The target was a phosphopantetheine-binding protein from Actinomycetes.

Target sequence: MDGLPLTSSGKLDRNALPAPEQSTTATGRGPRDHTEEVLCRLFAELLGVDEVGIDVDFFEHGGHSLLATRLIGRIRKELKVDVKVTMVFRSPTVAQLAAQIEKLSTSSRPQLRPMNV

Starting antibody Fv, numbered sequentially along each chain: VH: DVQLQESGPSLVKPSQTLSLTCSVTGDSISLGQWSWIRKFPGNRLEYMGYVIVGDNTFYNPSLKSRISITRDTSKNQYYLDLNSVTTEDTATYYCANRNTGYWGQGTLVTVSA VL: DIVLTQSPATLSVTPGNSVSLSCRASQSIDMLLHWYQQKSHESPRLLIKFADELASGIPSRFSGSGSGTDFTLSINSVETEDFGMYFCQQLFGEPSTFGGGTKLEIK

The two are predicted to dock like this:
């Protein structure tokens, strides 16, 4: 059982997230770009599952510090981005981690002009 | 709100197995990293190990031949078994969630002949 | 195992003053370090996650900094309820390890 509580007033949520269907096909969003596609594959490989959606939390599905260290090594090799292991702990879903990778790229670029509001 | 509570004997004889239960409320143990940690006299803390989804475990190598961490998701409980204890295993034992950093209150276990 | 060395072992402070506690790792651990407070006969309470992130419900007078091998917990304007033991924990290596602690006591 994935830890979702009973809904209010005694509703039993026994099938809201079927174990095999908590994957990408029934309830999760699929990858939206190349970065997310790579991260989904790496999550699935390191967690030992067939597929993951972009909202699956690495650590709630059995990730730990050693696997996170392997993940950042693979990200550096395959995506050519220097990601700190702490970023995985703070942004543990594919969607969150991909967004942080984008922010890293964007923050290293010169600002074109200031926003004045 | 997640709470963890240790239970079990406070006194164990040498060579016996120390067995403790962690009862978890406010969240399911089906996911996450569910740990045992102990604090020796003199305030030294030792991370003993944890259990995750699929009943996979990670143990401190110093304990690997003696430790077993298991869980029962239907009772929302997980367990510590430490075999062949000696007086050096006297400590306060805590259950904790590794992901959130929440700890139980701890239970003192004395190993004495 | 990664060794965490905390200093000082004991720190005496008058309430209202500020203090800094040190945790040094035997190798780089990135920012994978937690700080805990433990008062007599209580469980540890998580103060700082990942070197610098304040844990939920913790007063803002607590802050953390550092990366790599040198880490600092700062308490701005110590209050009487802050006295007790402080431990660091690294999550980079397996097994996770803890520092020996710093006792914060009233001067």

All structures and binding effects described here were computed, and however plausible, none was measured.

When heavy Leu31Phe and light Leu32Phe were introduced together, the predicted complex was far weaker than with the starting design. Heavy Leu31 had rested against target Glu60 and His61, and light Leu32 against target Val85, Thr86 and Phe89. The mutant could not be placed reliably on the target. Either larger ring might have crowded its site, and both substitutions were discarded.

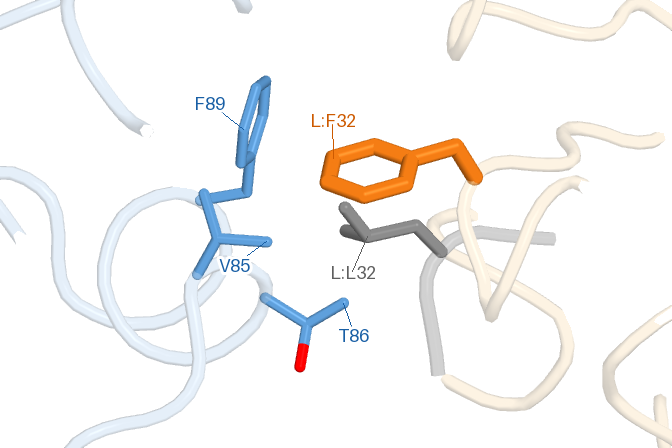
Light Leu32Phe beside target Val85, Thr86 and Phe89, with the old side chain in gray, the new one in orange and target residues in blue. Here and below, any dashes link polar atoms that lie close in one sampled model; only those that persist from model to model count as bonds in the text.

The mutant carrying light Phe92Gly underperformed the running best in predicted binding. The phenylalanine, in CDR-L3, had packed against target Val85, and without it no dependable binding mode emerged. Glycine removes the side chain and loosens the backbone, either of which could have been costly.

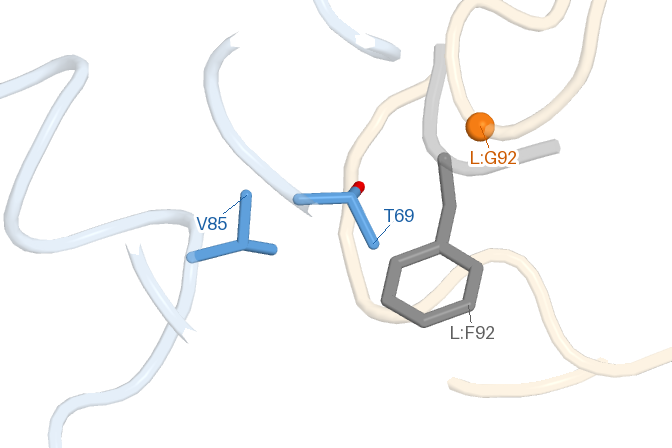
Light Phe92Gly with target Thr69 and Val85.

Heavy Val53Pro with light Asp30Glu seemed to enhance computed affinity. Heavy Pro53, in CDR-H2, kept the valine's contact with target His61 and also met Gly62. Light Asp30, in CDR-L1, had touched target Val85 and hydrogen-bonded to Thr86. Glutamate, longer by a methylene, preserved these interactions, reached target Lys84 and added hydrogen bonds to the backbone of Val85 and Thr86. Light Met31 also gained contact with target Arg90. Better reach for the carboxylate was a plausible explanation, although the proline may have contributed. This mutant became the running best.

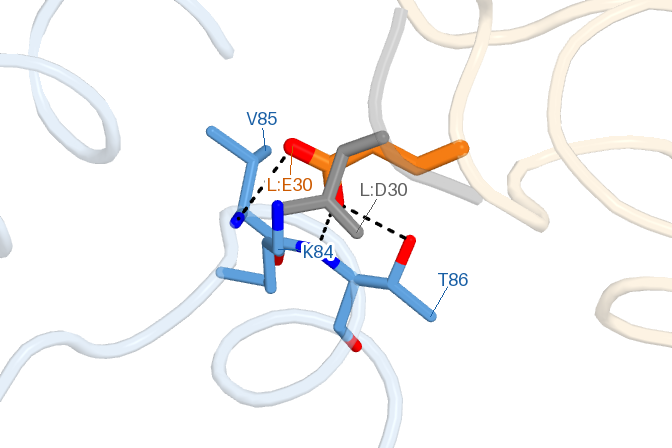
Light Asp30Glu with target Lys84, Val85 and Thr86.

With heavy Leu31Met introduced, the modelled complex was weaker. Both side chains lay against target His61 at this CDR-H1 position, so the contacts did not explain the loss. Leucine was retained.

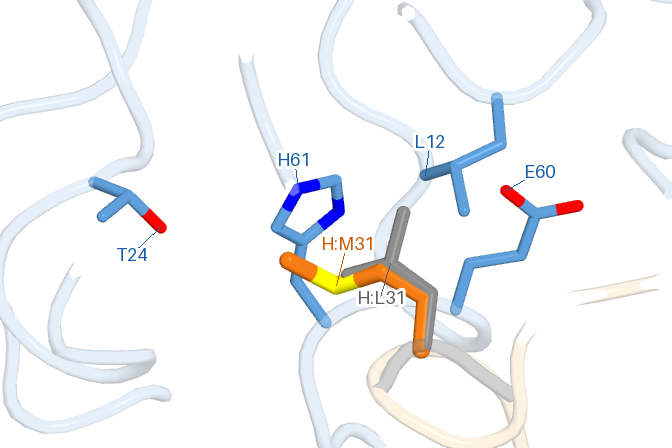
Heavy Leu31Met near target Glu60 and His61, with the old binder laid onto the new pose.

The mutant bearing heavy Leu31Phe alone roughly matched the running best in predicted binding. The ring kept the contact with target His61 and extended to Thr7 and Ser8. The site evidently had room for it, but the added contact brought no clear benefit, and leucine stayed.

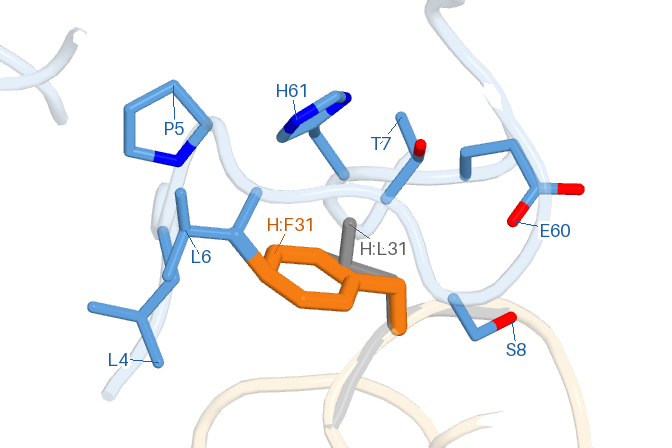
Heavy Leu31Phe near target Thr7, Ser8, Glu60 and His61, with the old binder laid onto the new pose.

Light Phe92Ser with light Glu94Arg appeared to diminish computed affinity greatly. In this model of the running best, both original residues only grazed target Ser65, and the mutant had no well-defined position on the target. Such light contacts explained little. The loss of hydrophobic bulk at light position 92 or the charge reversal at 94 could have been responsible, and neither was kept.

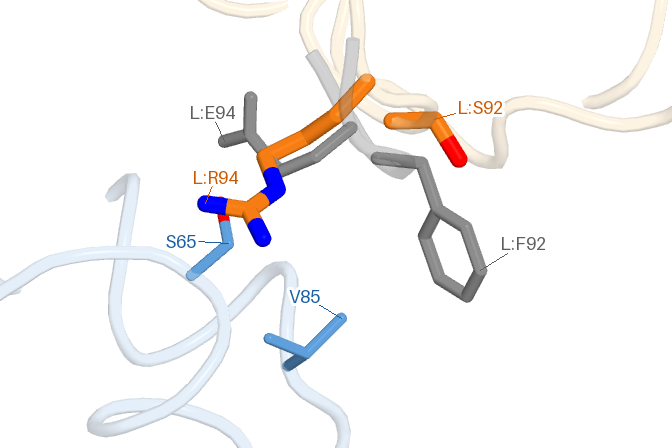
Light Phe92Ser and Glu94Arg with target Ser65 and Val85.

When light Leu32Phe was introduced by itself, the predicted complex was far weaker. The leucine's packing against target Val85, Thr86 and Phe89 gave way to an uncertain binding mode. This helical patch probably suited a branched aliphatic side chain better than a rigid ring. Since heavy Leu31Phe had been tolerated, the light substitution was also the likelier cause of the first mutant's loss.

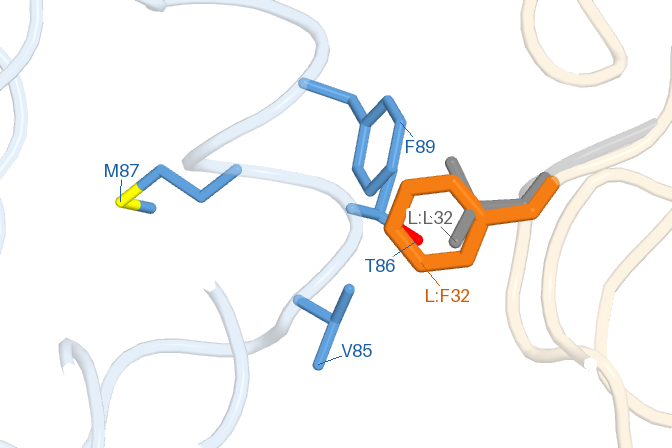
Light Leu32Phe near target Val85, Thr86, Met87 and Phe89, with the mutant laid onto the earlier design's pose.

The mutant combining heavy Pro53Glu and light Ile29Thr fell far short of the running best in predicted binding. Heavy Pro53 had sat against target His61 and Gly62, whereas light Ile29 had made no consistent target contact. The mutant could not be positioned with confidence. Glutamate may have been unwelcome near target Glu60, or threonine may have weakened the internal support of CDR-L1. Both were dropped.

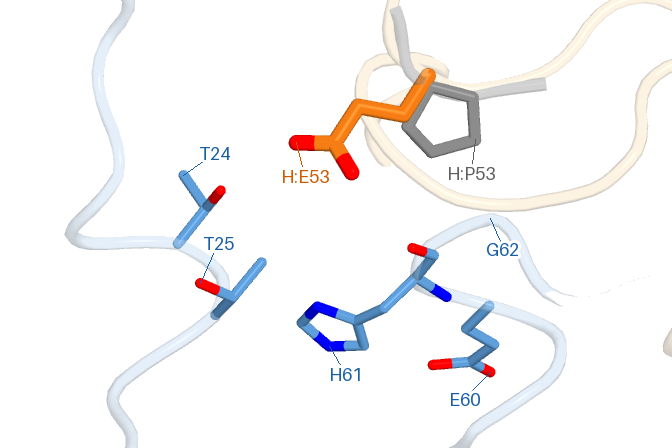
Heavy Pro53Glu near target Glu60, His61 and Gly62, with the mutant laid onto the earlier design's pose.

Light Phe50Leu seemed to raise computed affinity. Like the phenylalanine, this CDR-L2 leucine packed against target Phe89 and Arg90 and hydrogen-bonded to Arg90 through its backbone. The unchanged contacts did not account for the gain, though a smaller nonpolar side chain may have fitted more comfortably. The substitution joined the running best.

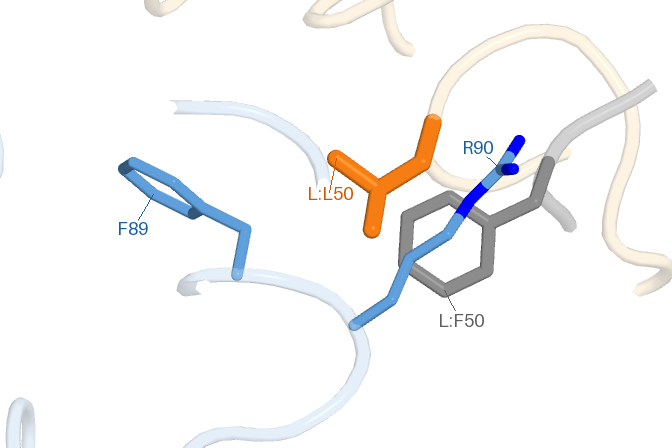
Light Phe50Leu with target Phe89 and Arg90.

Once light Glu30Leu and light Leu32Asn were introduced, the modelled complex was much weaker, and no reliable pose was found. Leucine could not reproduce the hydrogen bonds from the glutamate side chain to target Val85 and Thr86, while asparagine put a polar amide where leucine had covered Val85, Thr86 and Phe89. Either mismatch might have sufficed, and the pair was rejected.

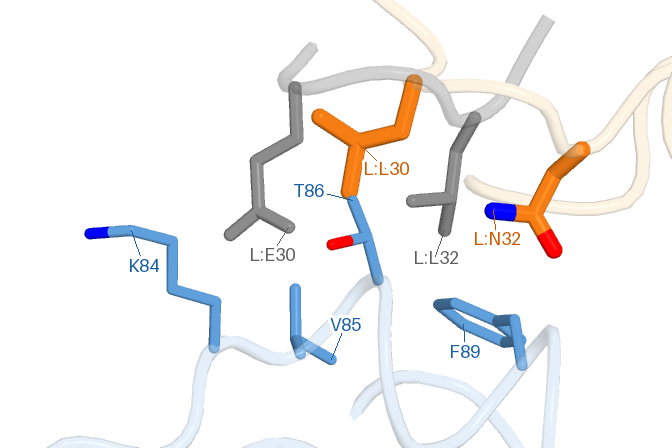
Light Glu30Leu and Leu32Asn with target Lys84, Val85, Thr86 and Phe89.

The mutant with light Met31Gln and light Phe92Leu outperformed the running best in predicted binding. Light Gln31 kept its backbone hydrogen bond to target Thr86 and replaced methionine's packing against Arg90 with a hydrogen bond, for which an amide oxygen is well suited. Light Leu92 maintained the contact with target Val85 and gained a backbone hydrogen bond to Ser65. Unlike glycine or serine, it preserved hydrophobic bulk. Their separate contributions were unknown, and both were carried forward.

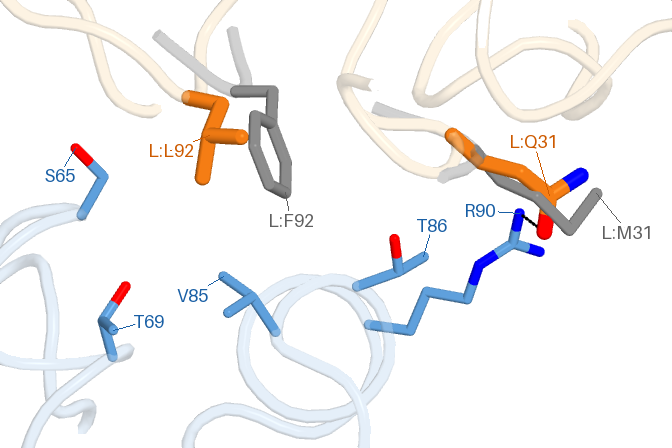
Light Met31Gln and Phe92Leu with target Ser65, Val85, Thr86 and Arg90.

Heavy Ile52His with light Leu50Gln appeared to reduce computed affinity sharply. Heavy His52 still packed against target Gly62, as isoleucine had, and added a hydrogen bond to its backbone. Light Gln50 kept its interactions with target Arg90 but lost Phe89. The missing nonpolar contact, or the cost of stripping water from either polar side chain, may have outweighed the new bond. Neither substitution was retained.

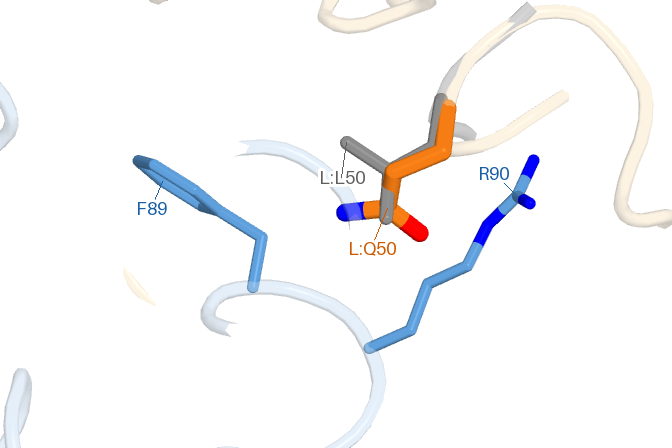
Light Leu50Gln with target Phe89 and Arg90.

When heavy Ile52Trp and light Glu53Asp were introduced, the predicted complex was weaker. The tryptophan still lay against target Gly62, but neighboring heavy Pro53 lost contact with His61. Light Glu53 had formed a salt bridge with target Arg90, which the shorter aspartate scarcely reached. Extra bulk in the heavy chain and lost reach in the light chain were both plausible causes, and the running best stood.

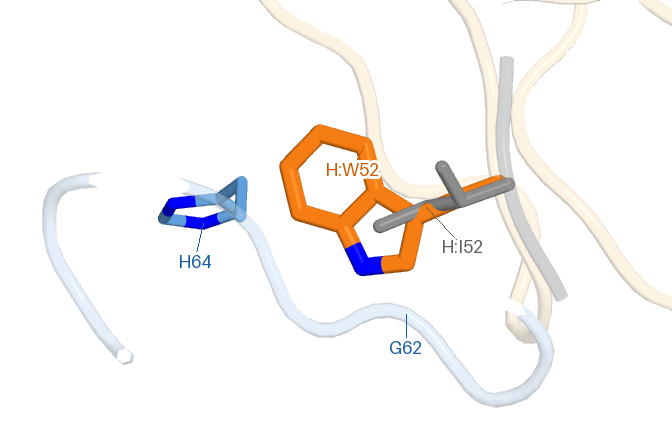
Heavy Ile52Trp with target Gly62 and His64.

The mutant carrying heavy Gly32Lys and light Leu50Arg bound far less well than the running best in the prediction. Heavy Gly32 had made a backbone-to-backbone hydrogen bond with target Glu60, whereas lysine only brushed that residue. Light Arg50 kept its contacts with target Arg90, but brought a like charge close to it and lost Phe89. The binder shifted: heavy Leu31 and Pro53 left target His61, heavy Asn99 lost its hydrogen bond to the backbone of target Phe59, and heavy Phe58 met target His64. Crowding at the former glycine and charge repulsion could each have contributed, and both substitutions were discarded.

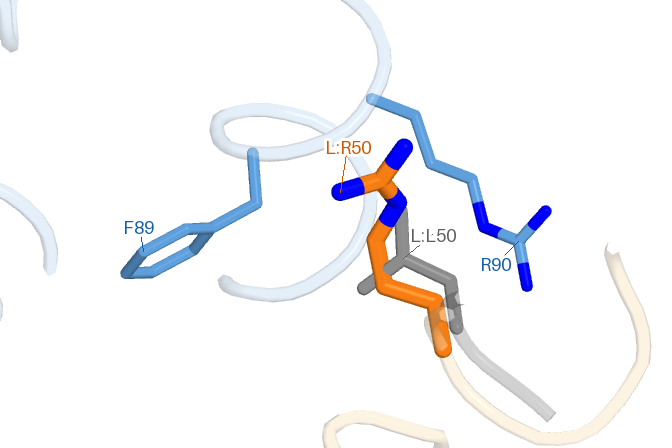
Light Leu50Arg with target Phe89 and Arg90.

Light Leu32His seemed to diminish computed affinity severely. Histidine still packed against target Val85, Thr86 and Phe89 and added hydrogen bonds to Thr86, while heavy Pro53 and Phe58 gained contact with target Gly62 and His64, respectively. However, light Glu30 lost its packing and hydrogen bond with target Val85, and heavy Asn99 lost its bond to target Phe59. As with phenylalanine, a ring probably fitted this site poorly, here at the expense of other interactions. Leucine was kept.

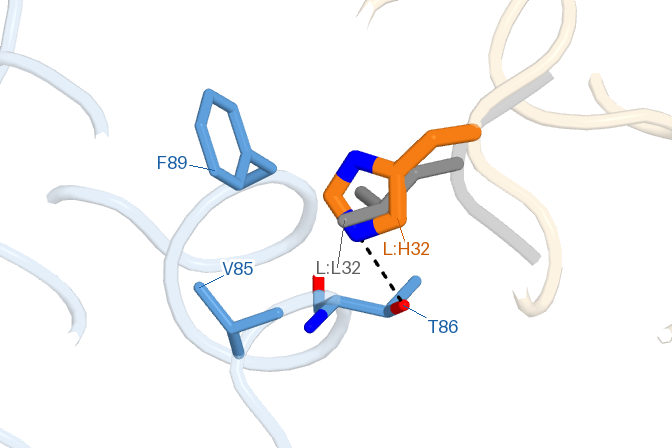
Light Leu32His with target Val85, Thr86 and Phe89.

The best design overall therefore carried heavy Val53Pro and light Asp30Glu, Met31Gln, Phe50Leu and Phe92Leu. Its interface was modelled with confidence, and it was predicted to bind far better than the starting design.

Final sequence: VH: DVQLQESGPSLVKPSQTLSLTCSVTGDSISLGQWSWIRKFPGNRLEYMGYVIPGDNTFYNPSLKSRISITRDTSKNQYYLDLNSVTTEDTATYYCANRNTGYWGQGTLVTVSA VL: DIVLTQSPATLSVTPGNSVSLSCRASQSIEQLLHWYQQKSHESPRLLIKLADELASGIPSRFSGSGSGTDFTLSINSVETEDFGMYFCQQLLGEPSTFGGGTKLEIK

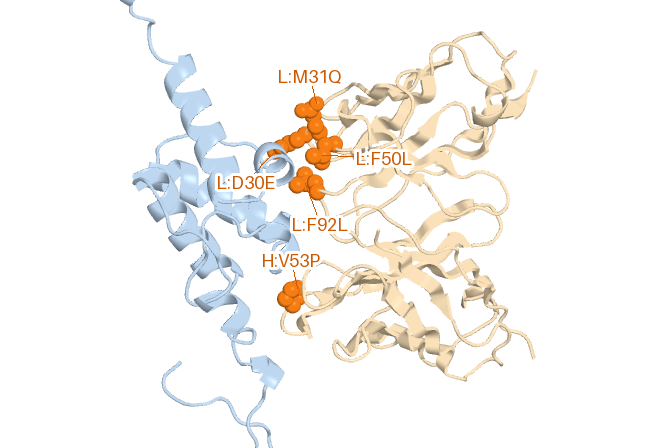
The final complex, with the target in pale blue, the binder in pale orange and side chains that differ from the start as orange spheres.

Against the target patch formed by Val85, Thr86, Phe89 and Arg90, the predictions favored leucines at light positions 32, 50 and 92, with position 32 especially intolerant of the replacements tried. Around them they favored polar groups with enough reach: light Glu30 toward target Val85 and Thr86, and light Gln31, Asp52 and Glu53 toward target Arg90.

Along target residues 59 to 63, the favored design hydrogen-bonded to the backbone through heavy Gly32, Gln33 and Asn99, and packed against His61 and Gly62 through nonpolar heavy Leu31, Ile52 and Pro53. Heavy position 31 also accepted phenylalanine. The predictions argued against rings at light position 32 and very small residues at light 92. Less firmly, because the substitutions came in pairs, they argued against polar or positive residues at light 50, a shorter acid at light 53, and added bulk at heavy 32 or 52. Extra hydrogen bonds were no advantage in the models when they came at the cost of existing packing.